# Side-chain swaps in a minibinder against a DUF1653 domain-containing protein

The target, a DUF1653 domain-containing protein: MSPTKFKPGDKVRCVGSRGYLFTTGKVYVVEKYIPETHHEHFTWPDYVSVVDDAGRRVECHASRFVRA

The starting design, an 84-residue minibinder: SSELKKEFAKLAKQIRKLSSSAKRELSEKLRESFPEAVSGTVVPIDGDDEGSEILLRKVYPKYSTSPSGLRKLISILRRVIKNN

In silico complex, binder last:
Amino acid sequence: MSPTKFKPGDKVRCVGSRGYLFTTGKVYVVEKYIPETHHEHFTWPDYVSVVDDAGRRVECHASRFVRA
Amino acid sequence: SSELKKEFAKLAKQIRKLSSSAKRELSEKLRESFPEAVSGTVVPIDGDDEGSEILLRKVYPKYSTSPSGLRKLISILRRVIKNN
């Protein structure tokens, strides 16, 4: 299991909003952290689930956030 | 089989290099072809890599356990690449 970058409840700041209803610089709360997923021939990056500016629960690359 | 999983990985890597419209087409085809695996999944349309990737992450573990599931998935990827 890859190291855990974030945990549910963590406060994180958006550093990449492209394609999402996020505001760069705004703080969000992590609802779910999805670690890197390893398969035989490829790996998917880690994801986070947060509530966007429209109140929807969405998933995105964890790299869009830094710890606030 | 390992060969089919390897082919899937190769095609998925190629799609990552394609346009946003190719990735949106992939998301549409995945929803059409695997509704029970992706039903209720919210993806941002403008979240190019994330959107189709989120759906693939739900589909692959379920359908990669058999040659027929892998061939169906590969066929979809090949179609998206051909169209773009």

The target site consisted mostly of strands and was rich in aromatic side chains. The binder's first helix lay against target H41, F42 and W44, while a binder loop reached target R18, Y20 and V58. The third helix crossed target W44, Y47 and the stretch from E59 to H61.

All structures and binding effects here are computed, and none of these binders was made or measured. Each candidate carried several swaps in the binder and was compared with the incumbent, the best design up to that point.

## Candidate 1

E36K/V42K/P44A was predicted to bind worse and was set aside. Binder K42 kept valine's contact with target V58 and added a backbone hydrogen bond to target E59. Binder A44 still lay against target Y20, and position 36 made no lasting contact. However, binder E53 lost its packing and hydrogen bond with target Y47, which may have outweighed the loop's gain.

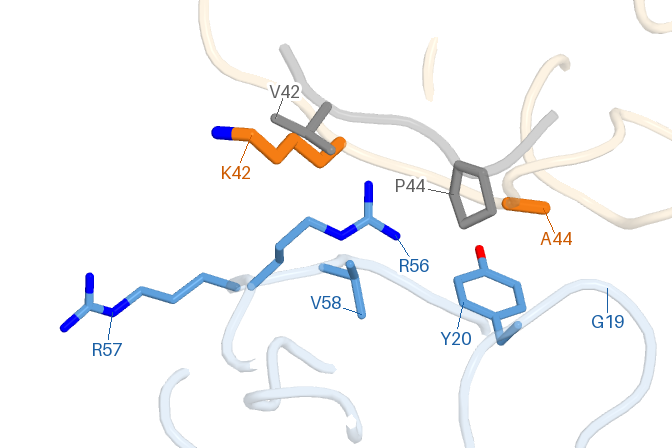
V42K and P44A beside target G19, Y20 and V58, with old side chains gray, new ones orange and target residues blue. Here and below, any dashes link polar atoms that lie close in one sampled model; the text goes by what most predictions agree on, which may be fewer bonds.

## Candidate 2

A9L/K13E/P44K was expected to be a much weaker binder. Leucine at 9 traded target H41 for H39, binder E13 only grazed target F42, and binder K44 stayed on target Y20. The binder shifted, and its S2 lost hydrogen bonds to target E40 and H41. Extra bulk at 9 may have displaced the first helix.

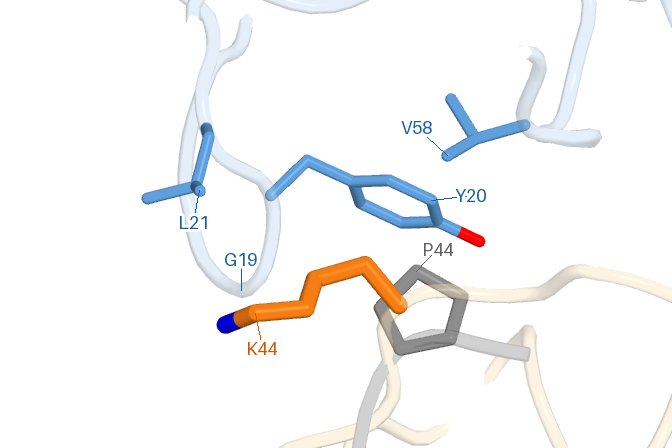
P44K near target G19, Y20, L21 and V58.

## Candidate 3

With S2Q/E50I/R57L, predicted binding was far worse, and the binder could not be placed reliably. In the incumbent, binder E50 formed a salt bridge with target R64, while binder R57 hydrogen-bonded to target T37. Isoleucine and leucine side chains can do neither, a plausible cause, although the hydrogen-bonding serine at 2 changed too.

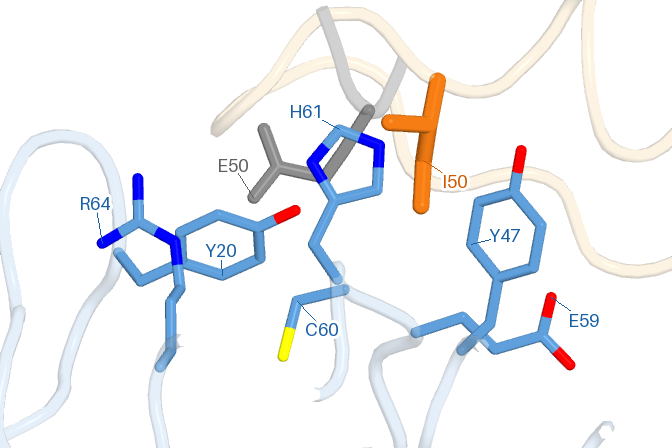
E50I among target Y20, C60, H61 and R64.

## Candidate 4

K5E/A9V/A37V was also predicted to bind far worse. Valine at 9 kept target F42 but lost H41, and neither position 5 nor 37 held a lasting contact. Binder A12 and R16 came onto target F42 as binder S2 let go, suggesting that even a small branched residue at 9 could reseat the helix.

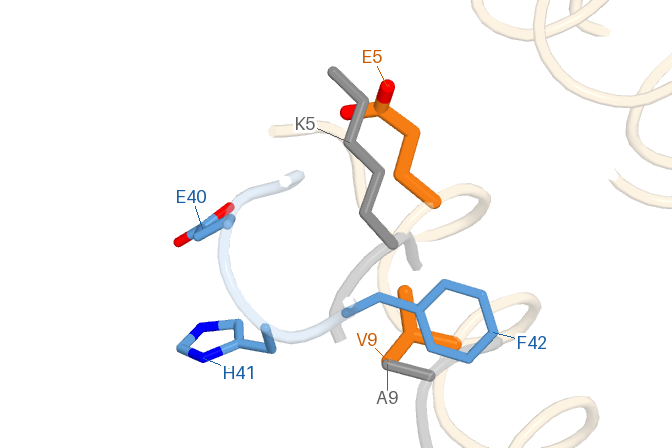
A9V and K5E beside target E40, H41 and F42.

## Candidate 5

F8R/E53F/R57P gave a much weaker predicted binder, with no dependable placement. Binder F8 had rested on target F42 and W44, and binder E53 and R57 on target W44 and Y47. The swaps put a charge in place of an aromatic ring, removed hydrogen-bonding groups and introduced helix-breaking proline. Any of these could have been costly.

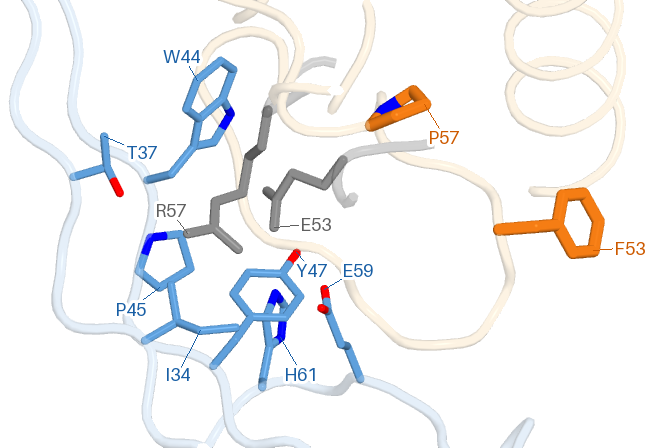
E53F and R57P laid onto the incumbent's pose, with target T37, W44, Y47 and H61.

## Candidate 6

The candidate carrying P44V/L56F/R57E was predicted to bind far worse. It adopted a different pose, in which none of the new residues steadily touched the target. Their predecessors had covered target Y20, W44 and Y47. Reversing the charge at binder position 57 was a likely contributor, though the larger ring at 56 may also have interfered.

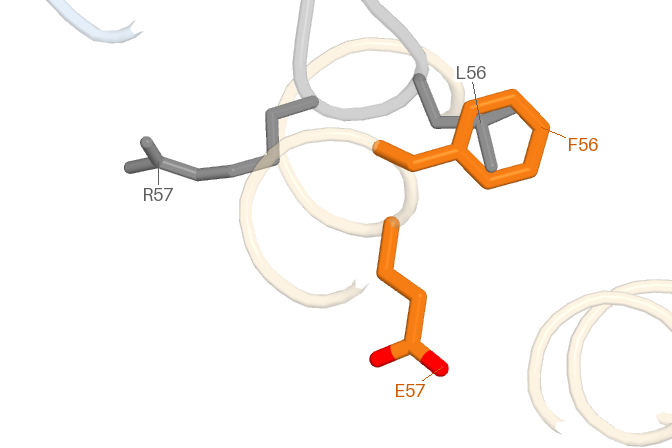
R57E and L56F, with the incumbent laid onto the candidate's pose.

## Candidate 7

P44E/E53N/P61Q left predicted binding about unchanged, so the incumbent stayed. Binder E44 lay against target G19 and Y20, with a backbone hydrogen bond to the latter, and binder V42 paired its backbone with target E59. The shorter binder N53 gave up glutamate's hydrogen bonds, and binder Q61 merely brushed target T37 and W44. Binder S2 lost its hydrogen bonds too, so gains and losses may have cancelled.

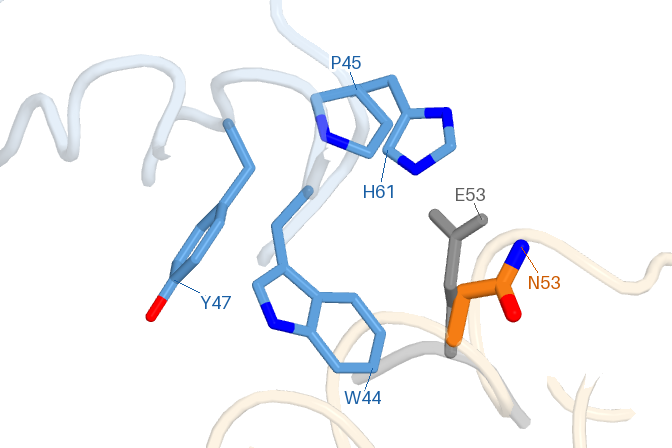
E53N near target W44, P45, Y47 and H61.

## Candidate 8

K5E/A9L/R57K was expected to be a weaker binder. Lysine at 57 still lay on target W44 and Y47, but hydrogen-bonded to the backbone of target P35 and P45 instead of to T37. Leucine at 9 again exchanged target H41 for H39, and binder E5 made no lasting contact. Changes in either helix could have caused the decline.

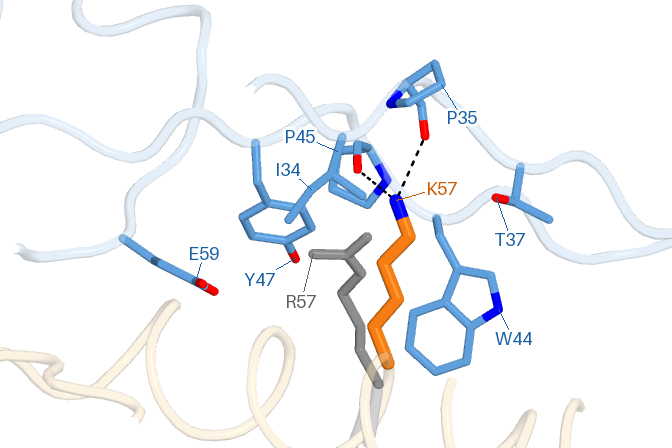
R57K among target P35, T37, W44, P45 and Y47.

## Candidate 9

For P44N/D46Y/R57I, the prediction was much worse binding, without a trustworthy arrangement of the complex. Binder P44 had rested on target Y20, and binder D46 had only skimmed target G19. Suspicion fell mainly on position 57, where isoleucine lacked arginine's reach and hydrogen-bonding tip, but that swap was not isolated.

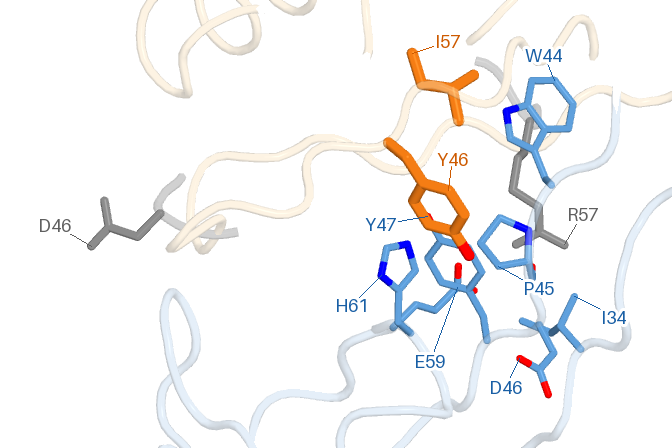
R57I and D46Y laid onto the incumbent's pose, with target W44, P45, Y47 and H61.

## Candidate 10

K5R/A9M/Y60W was predicted to bind worse. Methionine at 9 behaved like leucine, leaving target H41 for H39, and binder R5 found no steady partner. Binder Y60 had packed against target H39 and F42, whereas tryptophan only grazed target H39 and W44. The larger side chains apparently fitted this edge of the site less well.

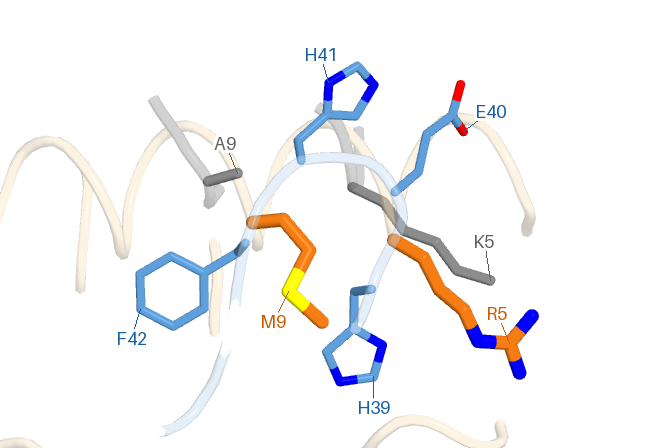
A9M and K5R beside target H39, E40, H41 and F42.

## Candidate 11

Predicted binding fell sharply with F8S/E50D/Y60T, and no reliable pose emerged. The binder lost the rings at 8 and 60 that had met target F42. Aspartate at 50 kept the negative charge but, being shorter, may have struggled to reach target R64. The starting design remained the incumbent.

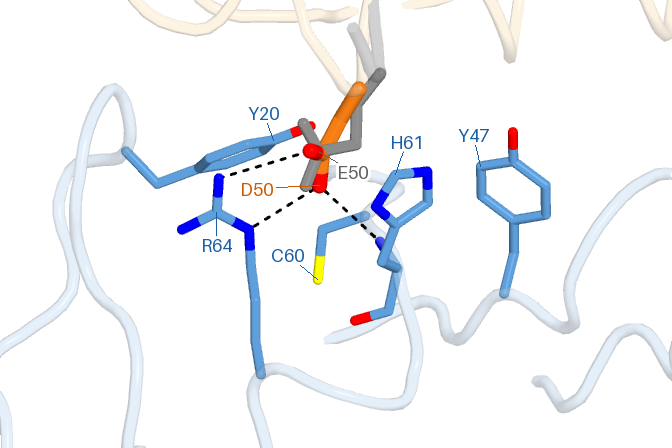
E50D near target Y20, C60, H61 and R64.

## Candidate 12

F8W/A12L/P44A was predicted to bind better and became the incumbent. Tryptophan at 8 retained target F42 and W44, and leucine at 12 reached both, where alanine had made no steady contact. Binder A44 lay against target G19 and Y20, with a backbone hydrogen bond to the latter, while binder V42 paired with the backbone of target E59.

Fuller burial of the target's aromatic rings and a closer loop could both have helped. Binder S2 lost its hydrogen bonds here as well, so they appeared dispensable.

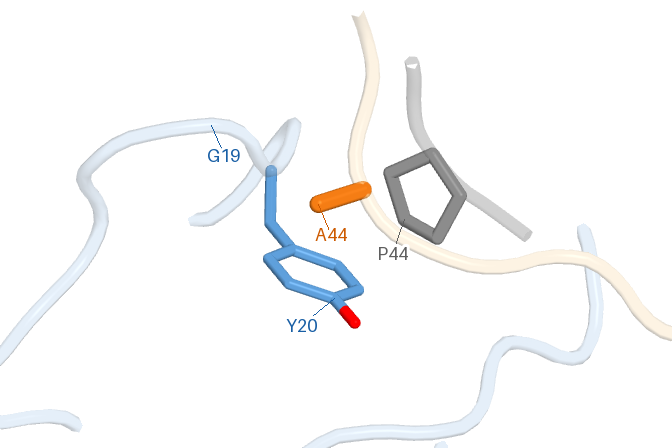
P44A beside target G19 and Y20.

## Candidate 13

V42K/D48S/E53N was expected to be a stronger binder, and all three swaps were carried forward. Lysine's long chain at 42 added packing against target R56 while preserving the backbone pairing. Binder N53 hydrogen-bonded to target H61, which the incumbent's glutamate had only brushed, and position 48 remained marginal. Binder D46 also gained a salt bridge with target R64. V42K had appeared in candidate 1, so its value may have depended on the accompanying swaps.

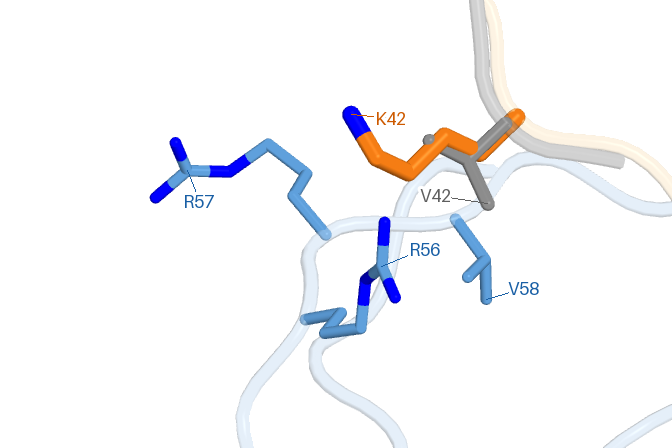
V42K alongside target R56, R57 and V58.

## Candidate 14

K42Y/I54Y/K58R was predicted to bind far worse. Both tyrosines added hydrogen bonds, but binder Y54 lost isoleucine's packing against target C60 and H61. Arginine at 58 did not keep lysine's salt bridge to target E59, and binder N53 released target H61. The bulky ring at 54 may have unseated the third helix, at a cost the new hydrogen bonds could not repay.

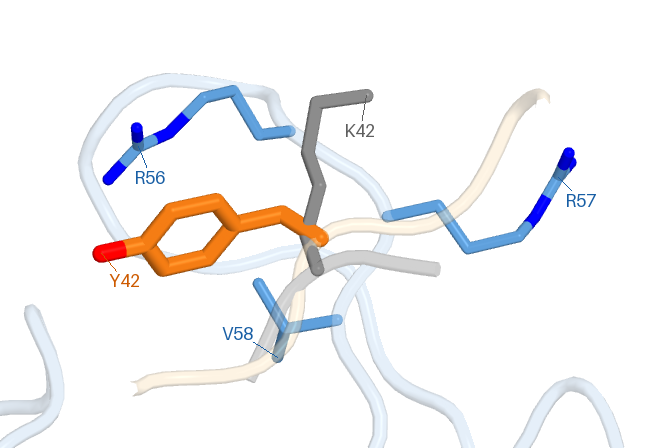
K42Y alongside target R56, R57 and V58.

## Candidate 15

With V43I/N53F/Y60W, the design was expected to bind more weakly. Phenylalanine at 53 could not hydrogen-bond to target H61 and scarcely met target W44, while isoleucine at 43 loosened the contact with target E59. Binder W60 did lie against target F42 and W44 this time, apparently without making up the difference.

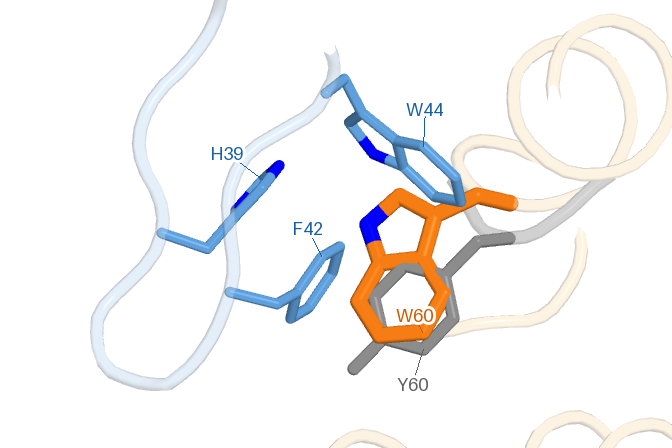
Y60W near target H39, F42 and W44.

## Candidate 16

V43M/E50F/N53V yielded a far weaker predicted binder whose position on the target was uncertain. Binder V43 had touched target E59, binder E50 had bonded to target H61 and R64, and binder N53 to target H61. As in candidate 3, hydrophobic replacements probably left this polar patch without suitable partners.

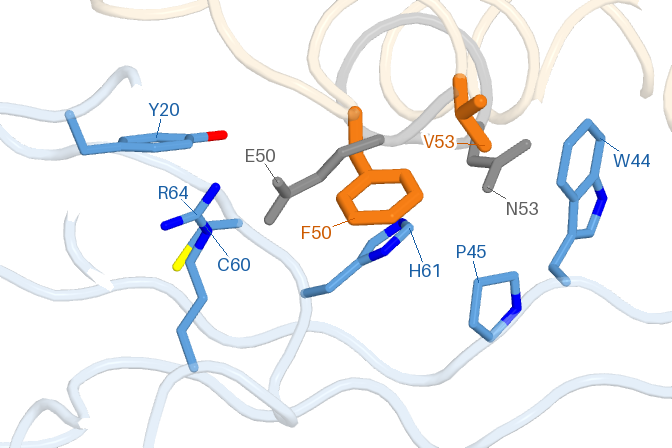
E50F and N53V among target Y20, W44, H61 and R64.

## Candidate 17

L12F/L56V/R57K was predicted to bind much worse and could not be placed with confidence. All three original residues had packed against target W44, so its surroundings changed on several sides at once. Binder R57 had also hydrogen-bonded to target T37 and the backbone of target P35 and P45, a network that lysine had only partly supplied in candidate 8.

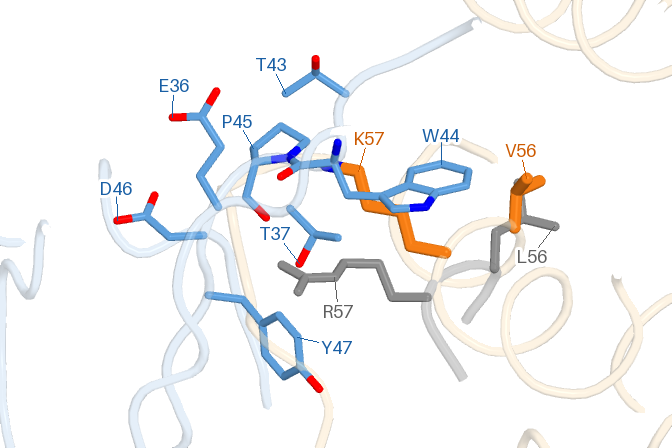
R57K and L56V laid onto the incumbent's pose, with target T37, W44, P45 and Y47.

## Candidate 18

A44E/S48D/N53D was expected to be a weaker binder. Binder E44 lost the backbone hydrogen bond to target Y20 and sat near the like-charged target D52. Binder D48 picked up target Y20, while binder D53 traded the bond to target H61 for packing on target W44. Repulsion may have contributed, although glutamate at 44 had been tolerated in candidate 7.

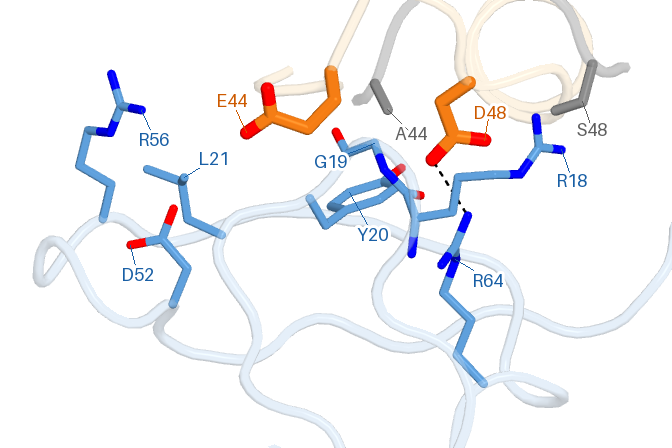
A44E and S48D near target R18, G19, Y20 and D52.

## Candidate 19

W8F/I45E/P61E was predicted to bind better and replaced the incumbent. Where proline at 61 had made no lasting contact, glutamate hydrogen-bonded to target H39 and W44 and packed against the latter. Removing proline may also have steadied the helix. The restored binder F8 met both target F42 and W44, whereas tryptophan had by then held only the former. Binder E45 had no steady partner. The gain came despite losing the bonds from binder D46 to target R64 and binder N53 to target H61.

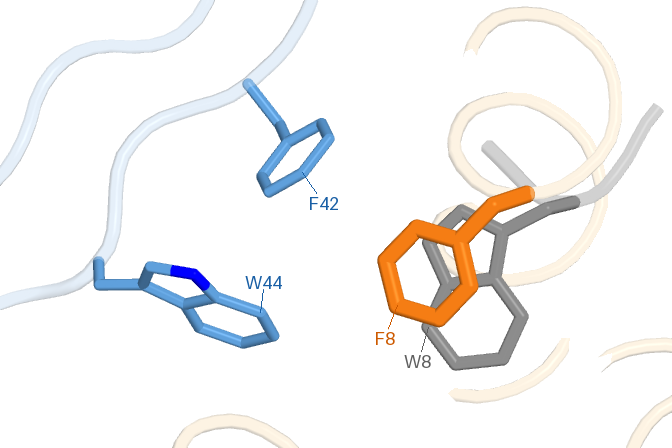
W8F beside target F42 and W44.

## What this target wants from a binder

Candidate 19 was the best design overall and was predicted to bind far better than the start, with a confidently modelled interface. Its net changes were A12L/V42K/P44A/I45E/D48S/E53N/P61E.

The final sequence: SSELKKEFAKLLKQIRKLSSSAKRELSEKLRESFPEAVSGTKVAEDGSDEGSNILLRKVYEKYSTSPSGLRKLISILRRVIKNN

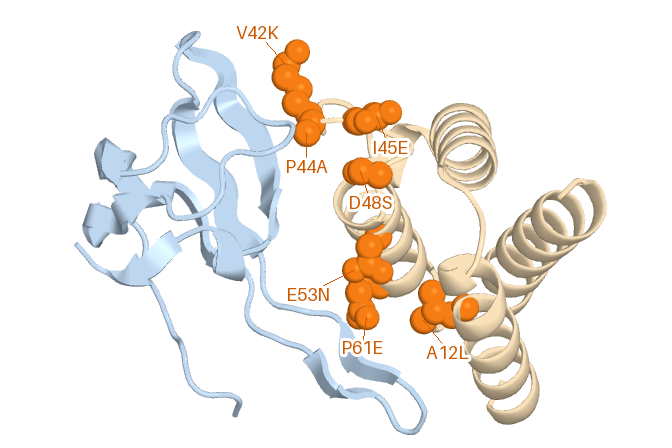
The whole final complex, with the target pale blue, the binder pale orange and side chains that differ from the start as orange spheres.

The predictions favored a hydrophobic cover over target F42 and W44, built from binder F8, L12, L56 and Y60, with a small alanine at 9 and a hydrogen-bond acceptor such as glutamate at 61. They also favored arginine at binder position 57, lying on target W44 and Y47 while donating hydrogen bonds, and glutamate at 50, facing target H61 and R64. Every candidate that changed either was predicted to bind worse, even when the charge was kept.

Nearby, the preferred binder had isoleucine at 54 against target C60 and H61, neutral polar asparagine at 53, and lysine at 58 paired with target E59. Its loop made backbone hydrogen bonds, from K42 to target E59 and from the small A44 to target Y20.

The predictions disfavored candidates with larger residues at binder positions 9 or 54, hydrophobic residues at 50 or 53, a nonaromatic residue at 8, or replacements for binder L56 or Y60. Because swaps always came in groups, these preferences remain inferences from combinations.